The target is the FAD assembly factor SdhE from Hydrogenovibrio.

Target sequence: MYQLLTPTWQILTEELQRKALANACRRGNAETEVLLKPYVSQLKNEDERILFARLLEQEDQALFEWMMDEMQAPDEFRELIRNIRRHYLQVEGSF

Starting nanobody, numbered sequentially along the chain: QVQLQESGGGLVQAGGSLRLTCALSERDSNLVKLGWFRQPPGKEREFVASLYYDNGRTHYTDSVKGRFTISRDNAENTLYLQMNSLKTEDTAVYYCAAKLLDSGSPTRGIIYWGQGTQVTVSS

Backbone model:
Amino acid sequence: MYQLLTPTWQILTEELQRKALANACRRGNAETEVLLKPYVSQLKNEDERILFARLLEQEDQALFEWMMDEMQAPDEFRELIRNIRRHYLQVEGSF
Amino acid sequence: QVQLQESGGGLVQAGGSLRLTCALSERDSNLVKLGWFRQPPGKEREFVASLYYDNGRTHYTDSVKGRFTISRDNAENTLYLQMNSLKTEDTAVYYCAAKLLDSGSPTRGIIYWGQGTQVTVSS
Repeated sequence: MYQLLTPTWQILTEELQRKALANACRRGNAETEVLLKPYVSQLKNEDERILFARLLEQEDQALFEWMMDEMQAPDEFRELIRNIRRHYLQVEGSF
Repeated sequence: QVQLQESGGGLVQAGGSLRLTCALSERDSNLVKLGWFRQPPGKEREFVASLYYDNGRTHYTDSVKGRFTISRDNAENTLYLQMNSLKTEDTAVYYCAAKLLDSGSPTRGIIYWGQGTQVTVSS
């Protein structure tokens, strides 16, 4: 279980925030990591990094289930999860 | 389920132009990317061009770069392929394709195809 949005978060540079997020994408499940980690580079601003951090603070089983079906996720994460999956599928191999 | 219908094919002389249109039956928040493929006579279907759904980024096969342009009209839910400087080698059935998120697998997409439109380029 990751804890990312601590008081330390607010004093991290953007680069250090991205590194913390990338590290927190490492879960007990390779499929979850493969979806999450490439998305770190797509986060454009602090609000997006904070939302992603909150997603990463969720339990591994919940996160995996939501990646399978975003309709099971809390509303705040639904579009983010959809965007994570879309990004993965846009950049993978053939069409 | 989204359905795709191509139009705008026909007979054109080499050096000419055609604009292909692909009508999508509905907007779908699960869209990943849109594309054009073609199947020349006696050959396998091959990639021509694609467009990312969310940011509009485009990709082209080498043989059409600088001659073909993929674009999209969000208001009309329509994908286009502008084909300029046509060559006899461009003769093919052209297919519109849409890749969507696949329910049941977060790492797989599902591809829907149109029925195709014939483009014939005469010398």

Every structure and outcome here is a computed prediction, not a laboratory measurement.

## Round 1: Positions 54, 102 and 108

The binder's Asp54, in CDR2, lies against target Arg86 and hydrogen-bonds to Gln90. In CDR3, Asp102 bonds through its backbone to target Arg85, and Arg108 grazes target Leu89. How would you classify the effect of Asp54Glu + Asp102Gln + Arg108Glu on predicted affinity: enhancing, neutral or detrimental?

Prediction: Neutral, so the starting design stays. Glu54 only brushes its partners, while Gln102 and Glu108 keep the old contacts. Binder Gly104 gains a backbone hydrogen bond with target Met68, but binder Val32 loses its own to Gln90. Gains and losses may cancel.

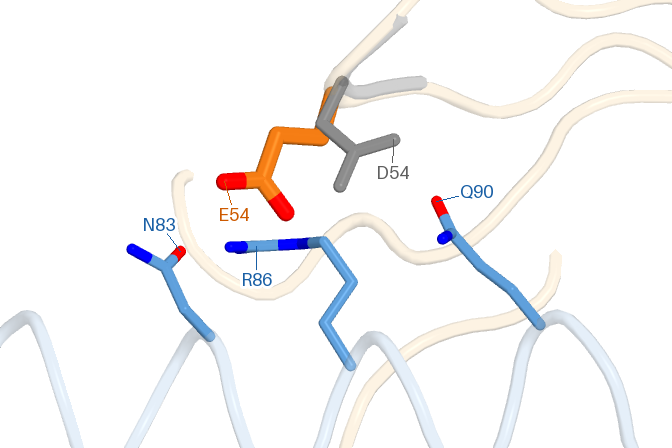
Asp54Glu, with the old side chain gray, the new one orange, and target Asn83, Arg86 and Gln90 blue. Here and below, any dashes link polar atoms that lie close in one sampled model; the description keeps to bonds found in a majority of the models.

## Round 2: Positions 32 and 52

Val32, in CDR1, nestles against target Arg86, Leu89 and Gln90. Tyr52, in CDR2, rests on that glutamine and hydrogen-bonds to its backbone. Might the Val32Leu + Tyr52Phe variant be expected to bind more poorly?

Prediction: Yes, far poorer binding is expected. The binder cannot be placed reliably, leaving no new contacts to read. Both mutations look conservative, but leucine may crowd a snug site, and phenylalanine lacks tyrosine's hydrogen-bonding hydroxyl.

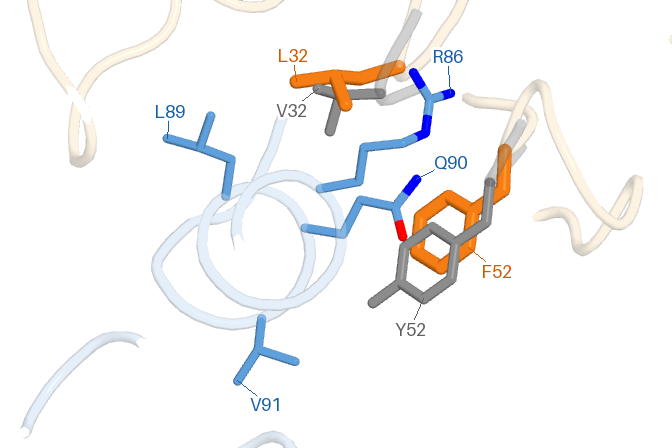
Val32Leu + Tyr52Phe beside target Arg86, Leu89, Gln90 and Val91.

## Round 3: Positions 29, 33 and 107

In CDR1, Ser29 hydrogen-bonds to target Arg82 and Arg86, while Lys33 bonds to the backbone of target Gln90 and lies against Phe95. Thr107, in CDR3, touches target Leu35 and Tyr88. If we make Ser29Asp + Lys33Trp + Thr107His, do we lose predicted affinity?

Prediction: Yes, modelled affinity falls sharply, and no dependable complex emerges. The new rings may be too bulky for their sites, though we cannot separate their effects from the added charge at 29.

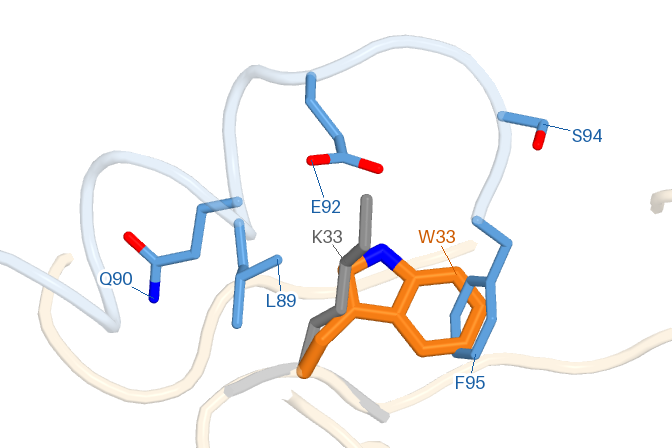
Lys33Trp laid onto the earlier design's pose, near target Leu89, Gln90 and Phe95.

## Round 4: Positions 32, 33 and 104

Binder Val32 and Lys33 together cover target Arg86, Leu89, Gln90 and Phe95, whereas Gly104, in CDR3, has no lasting partner. Does Val32Ile + Lys33Arg + Gly104Asn improve predicted binding, or is it a liability?

Prediction: It's a serious liability. Ile32 retains only target Leu89, Arg33 keeps Phe95 but bonds to the backbone of Ser94 instead of Gln90, and Asn104 skims Met68. Binder Tyr52 also loses its bond to Gln90. This suggests that even similar side chains can disturb the fit around that glutamine.

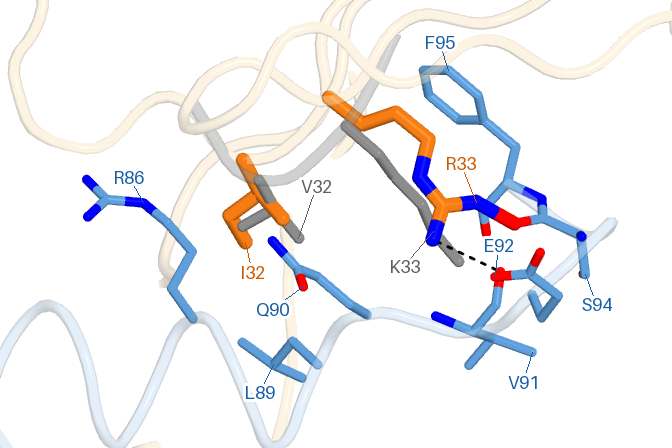
Val32Ile + Lys33Arg among target Arg86, Leu89, Gln90, Ser94 and Phe95.

## Round 5: Positions 29, 106 and 109

Pro106, in CDR3, sits on a hydrophobic patch formed by target Leu35, Met67 and Met68. Binder Gly109 brushes target Leu89, and binder Ser29 bonds to Arg82 and Arg86. Is the predicted effect of Ser29Trp + Pro106Gln + Gly109Phe on affinity enhancing, neutral or detrimental?

Prediction: Strongly detrimental. The binder's placement becomes uncertain, so we can only infer why. Polar glutamine may suit the patch poorly, and the aromatic rings may not fit where small residues sat.

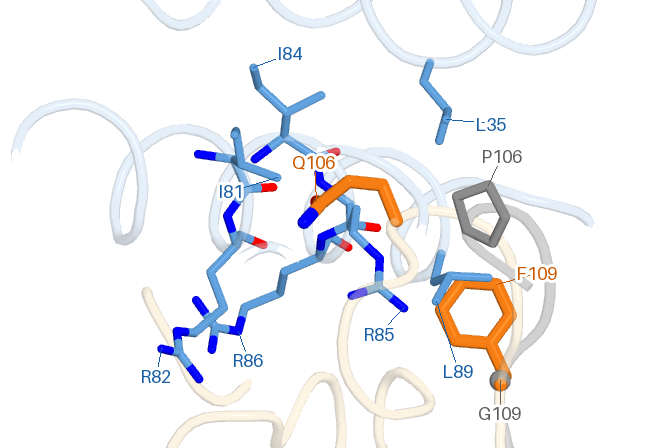
Pro106Gln + Gly109Phe laid onto the earlier design's pose, with target Leu35, Arg85 and Leu89.

## Round 6: Positions 32, 33 and 52

Binder Val32, Lys33 and Tyr52 all hydrogen-bond with target Gln90, the valine using its backbone. Should we expect Val32Trp + Lys33Phe + Tyr52Glu to bind more poorly?

Prediction: Yes, much weaker binding is expected, with no trustworthy arrangement of the two chains. Added bulk at 32, loss of the lysine's amino group and loss of the tyrosine's ring could each disrupt this cluster.

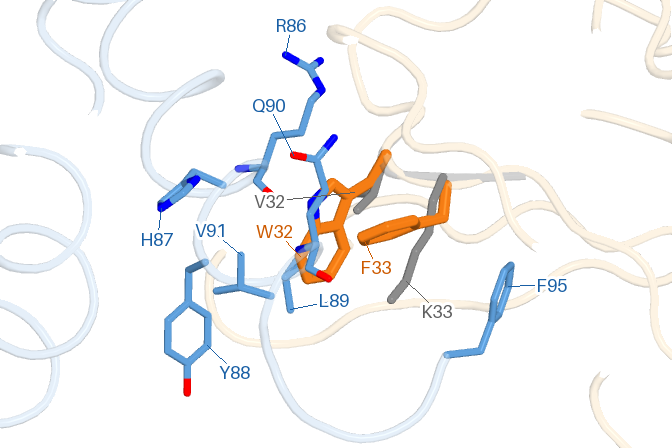
Val32Trp + Lys33Phe laid onto the earlier design's pose, beside target Arg86, Leu89, Gln90 and Phe95.

## Round 7: Positions 54, 99 and 106

Lys99, in CDR3, lies along target Leu89 and Phe95 and hydrogen-bonds to the latter's backbone. Binder Asp54 meets target Arg86 and Gln90, and Pro106 occupies the hydrophobic patch. If we make Asp54Asn + Lys99Trp + Pro106Leu, do we lose computed affinity?

Prediction: Yes, computed affinity drops steeply. The complex is too uncertain to show why. Lysine offers a flexible hydrocarbon stem with a charged tip, which tryptophan cannot mimic, and replacing proline may loosen the loop.

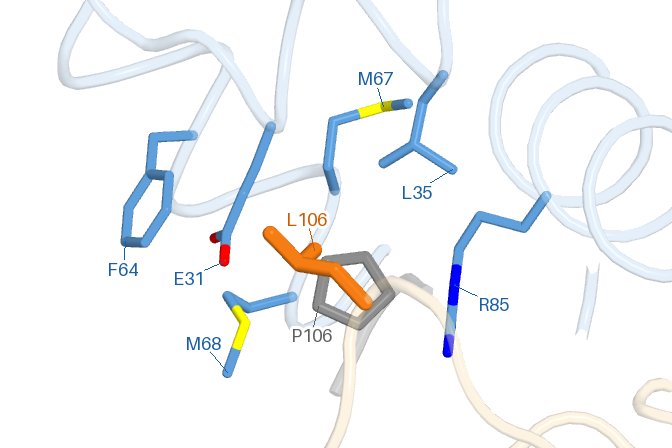
Pro106Leu near target Glu31, Leu35, Met67 and Met68.

## Round 8: Positions 34 and 35

Leu34 and Gly35, in CDR1, make only glancing contact with target Phe95. Does Leu34Phe + Gly35Asp improve modelled binding, or is it a liability?

Prediction: It's a liability. Neither new residue holds a target contact. Binder Val32 now reaches Phe95 and binder Gly109 bonds with target Ser94, but Lys33 loses Phe95, and both Val32 and Lys33 lose their bonds to target Gln90. The mutations probably act indirectly, by shifting their neighbours.

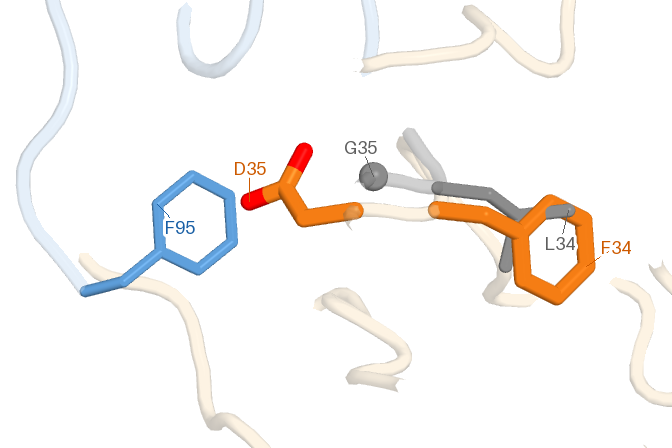
Leu34Phe + Gly35Asp with target Phe95.

## Round 9: Positions 104, 106 and 109

In CDR3, Gly104 has no regular partner, Pro106 covers target Leu35, Met67 and Met68, and Gly109 grazes target Leu89. How would you classify Gly104Ala + Pro106Gly + Gly109Tyr for predicted affinity: enhancing, neutral or detrimental?

Prediction: Severely detrimental, and the binder finds no convincing position. Removing proline's ring sacrifices hydrophobic surface, and changing where the glycines fall may alter how the loop turns.

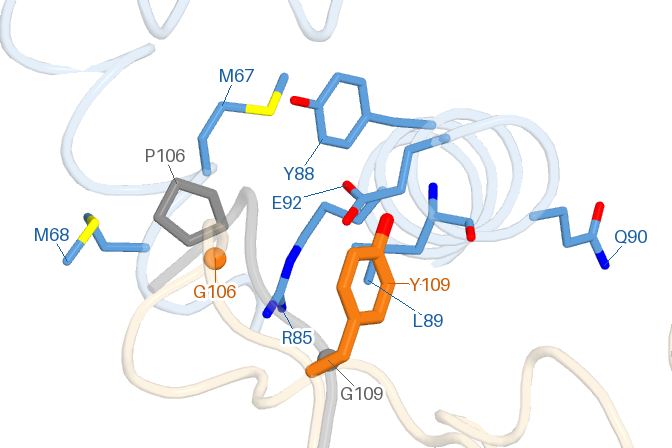
Pro106Gly + Gly109Tyr laid onto the earlier design's pose, near target Met67, Met68, Tyr88 and Leu89.

## Round 10: Positions 55, 102 and 108

Asn55, in CDR2, makes no persistent target contact. Binder Asp102 has its backbone bond to target Arg85, and binder Arg108 skims Leu89. Might Asn55Asp + Asp102Gln + Arg108Glu be expected to bind more poorly?

Prediction: No; it should bind better, and it replaces the starting design as the best design so far. Contacts at the mutated positions are unchanged, while binder Gly104 gains a backbone bond with target Met68. Round 1 shares that bond and the last two mutations without improving, so the bond alone cannot explain the gain. A more negative binder may suit this arginine-rich surface.

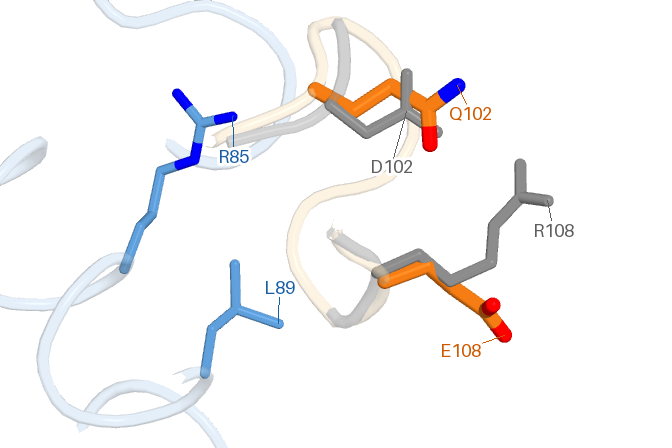
Asp102Gln + Arg108Glu beside target Arg85 and Leu89.

## Round 11: Positions 102 and 109

Binder Gln102 now makes the backbone bond to target Arg85, and Gly109 still lightly touches target Leu89. If we make Gln102Asp + Gly109Pro, do we lose predicted affinity?

Prediction: Yes, predicted affinity falls. Asp102 keeps the bond and Pro109 presses against Leu89, but the link from binder Gly104 to target Met68 disappears. Proline's stiffness or the return to aspartate may reshape CDR3, costing more than the new contact provides.

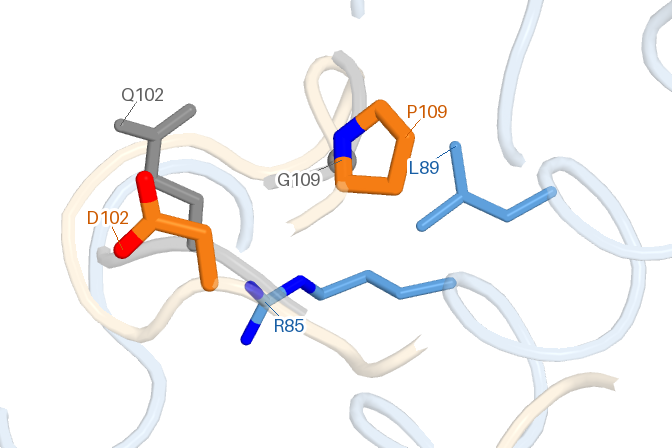
Gln102Asp + Gly109Pro beside target Arg85 and Leu89.

## Round 12: Positions 29, 98 and 101

In CDR3, Leu101 lies among target Arg82, Arg85 and Arg86, and Ala98 brushes target Phe95. Binder Ser29 hydrogen-bonds to Arg82 and Arg86. Does Ser29Pro + Ala98Gly + Leu101Arg improve computed binding, or is it a liability?

Prediction: It's a major liability, leaving no reliable view of the interface. An arginine placed among arginines is plausibly repelled, and proline at 29 removes both a hydroxyl and a backbone hydrogen-bond donor.

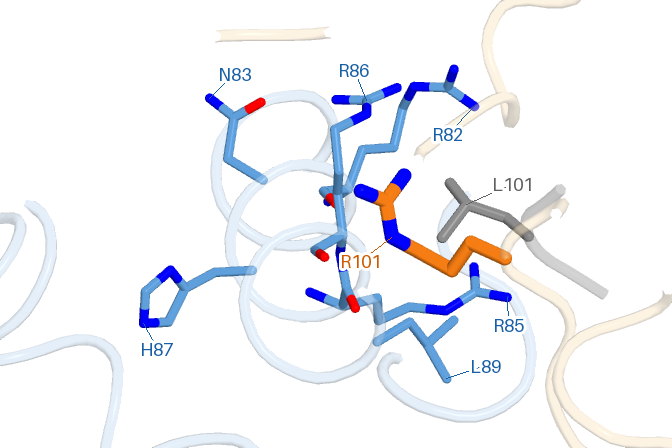
Leu101Arg laid onto the earlier design's pose, among target Arg82, Arg85 and Arg86.

## Round 13: Position 103

Ser103, in CDR3, only just reaches target Met68, Asp69 and Arg85. Is the predicted effect of Ser103Thr on affinity enhancing, neutral or detrimental?

Prediction: Enhancing, and this becomes the best design so far. Thr103 settles against target Asp69, and binder Thr107 gains a hydrogen bond to target Glu31. Here a single mutation earns the credit. Threonine keeps the hydroxyl and adds a methyl group, which may fill a small gap and steady the loop.

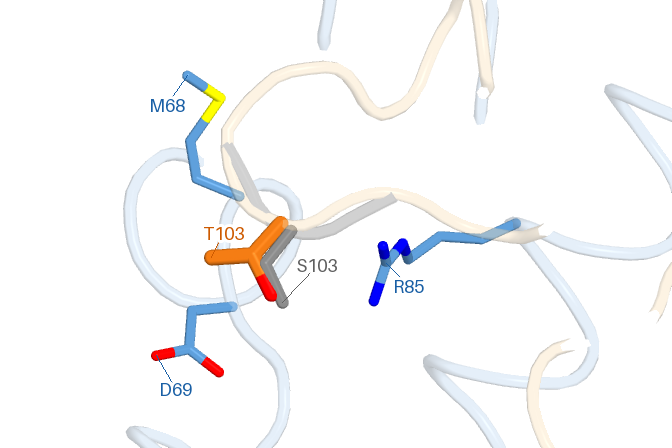
Ser103Thr with target Met68, Asp69 and Arg85.

## Round 14: Positions 52, 54 and 102

Binder Tyr52 and Asp54 hydrogen-bond with target Gln90, and the backbone of binder Gln102 with target Arg85. Would you expect Tyr52Asn + Asp54Asn + Gln102Ser to bind more poorly?

Prediction: Yes, far poorer binding is expected. Asn54 and Ser102 preserve the earlier contacts. Asn52 still touches Gln90, but both it and binder Lys33 lack the former bonds to that residue's backbone. Asparagine may be too short at 52, although the lost charge at 54 could also matter.

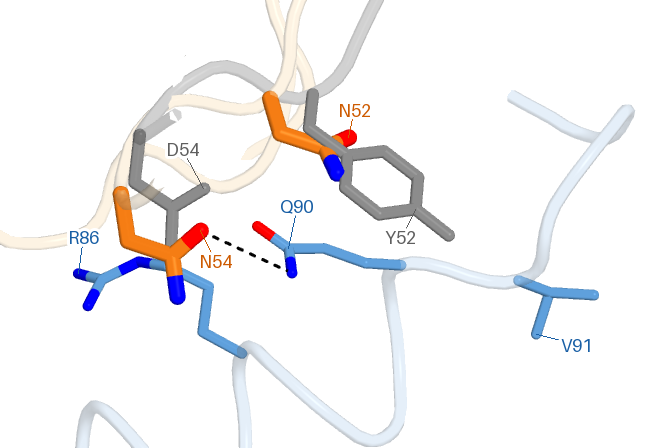
Tyr52Asn + Asp54Asn near target Arg86, Gln90 and Val91.

## Round 15: Positions 34 and 101

Binder Leu34 grazes target Phe95, while binder Leu101 now rests against target Arg85 and Arg86. If we make Leu34Tyr + Leu101Val, do we lose modelled affinity?

Prediction: Yes, modelled affinity declines. Tyr34 still only grazes Phe95, and Val101 trades Arg86 for target Leu89. Binder Tyr53 picks up Arg86, but binder Asn30 and the Ser29 backbone lose bonds to target Arg82. Either the shorter valine or the larger ring could be displacing CDR1.

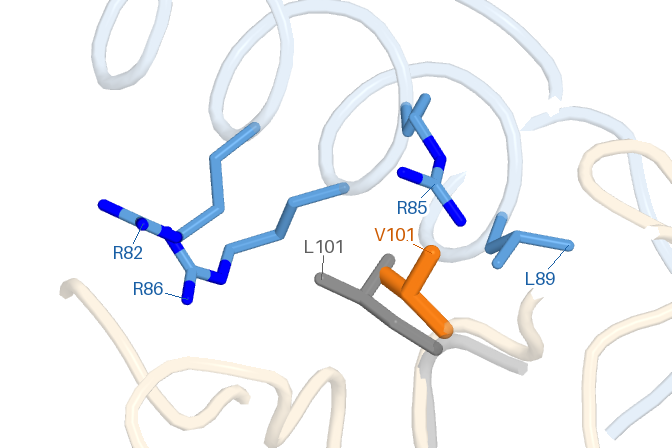
Leu101Val among target Arg82, Arg85, Arg86 and Leu89.

## Round 16: Positions 33 and 102

Binder Lys33 touches target Gln90 and Phe95 and bonds to the Gln90 backbone, while binder Gln102 bonds to target Arg85. Does Lys33Val + Gln102Glu improve predicted binding, or is it a liability?

Prediction: It's a liability. Glu102 keeps the backbone bond, but Val33 holds only Phe95. Binder Ser50 loses that ring, and the same Arg82 bonds vanish as in round 15. Short, nonpolar valine probably cannot bridge the site as lysine does.

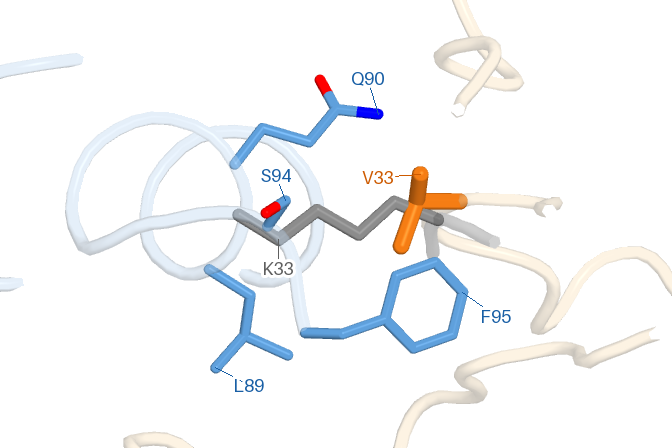
Lys33Val beside target Leu89, Gln90, Ser94 and Phe95.

## Round 17: Positions 30 and 54

Asn30, in CDR1, hydrogen-bonds to target Arg82. Binder Asp54 leans on target Arg86 and bonds to Gln90. How would you classify Asn30Ser + Asp54Glu for predicted affinity: enhancing, neutral or detrimental?

Prediction: Enhancing, and both mutations are kept. Glu54 touches and hydrogen-bonds to target His87 and Gln90, and binder Lys33 gains a bond to the backbone of target Phe95. Ser30 merely skims target Glu70 and Arg86, while CDR1 gives up its bonds to Arg82 and Val32's bond to Gln90. Glutamate's longer reach may help, but it forms no such bonds in round 1, so any benefit seems to depend on the accompanying mutations.

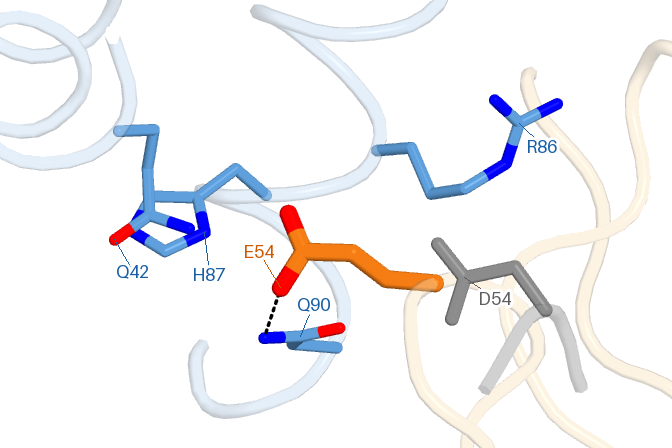
Asp54Glu with target Gln42, Arg86, His87 and Gln90.

## What does this target want?

The best design overall carries Asn30Ser + Asp54Glu + Asn55Asp + Asp102Gln + Ser103Thr + Arg108Glu. Its interface is confidently modelled, and it is predicted to bind far better than the start.

Final sequence: QVQLQESGGGLVQAGGSLRLTCALSERDSSLVKLGWFRQPPGKEREFVASLYYEDGRTHYTDSVKGRFTISRDNAENTLYLQMNSLKTEDTAVYYCAAKLLQTGSPTEGIIYWGQGTQVTVSS

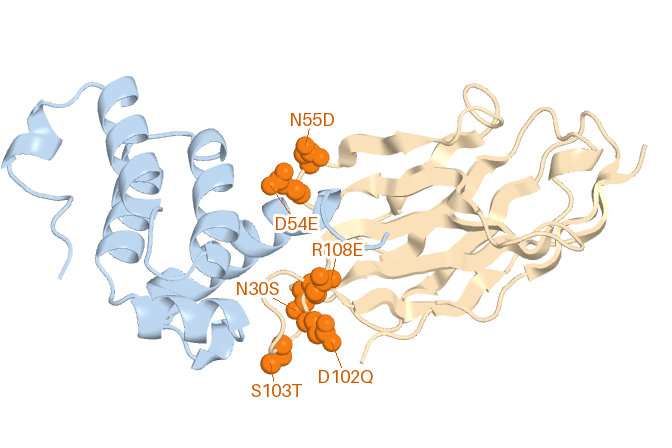
The whole final complex, with the target pale blue, the binder pale orange and the side chains that differ from the start as orange spheres.

The predictions favor a close fit around target Leu89, Gln90 and Phe95. The binder supplies it with compact Val32, aromatic Tyr52, an acidic residue at 54, and lysines at 33 and 99 whose stems make nonpolar contact while their tips can reach the target's backbone. Binder Phe37, Ala97 and Ile111 complete the hydrophobic surroundings of Phe95.

Along CDR3, they favor leucine at 101 against the target's arginines, threonine at 103 beside target Asp69, and glycine at 104 and 109. Binder Pro106 and Thr107 cover the patch around target Leu35. Position 102 bonds through its backbone with every side chain tried.

The predictions argue against added bulk at binder positions 32 to 35, positive charge at 101, and replacing Tyr52, Lys99 or Pro106, although these warnings all come from combined mutations. They favor keeping that core and making modest polar changes around it, with a more negative overall charge.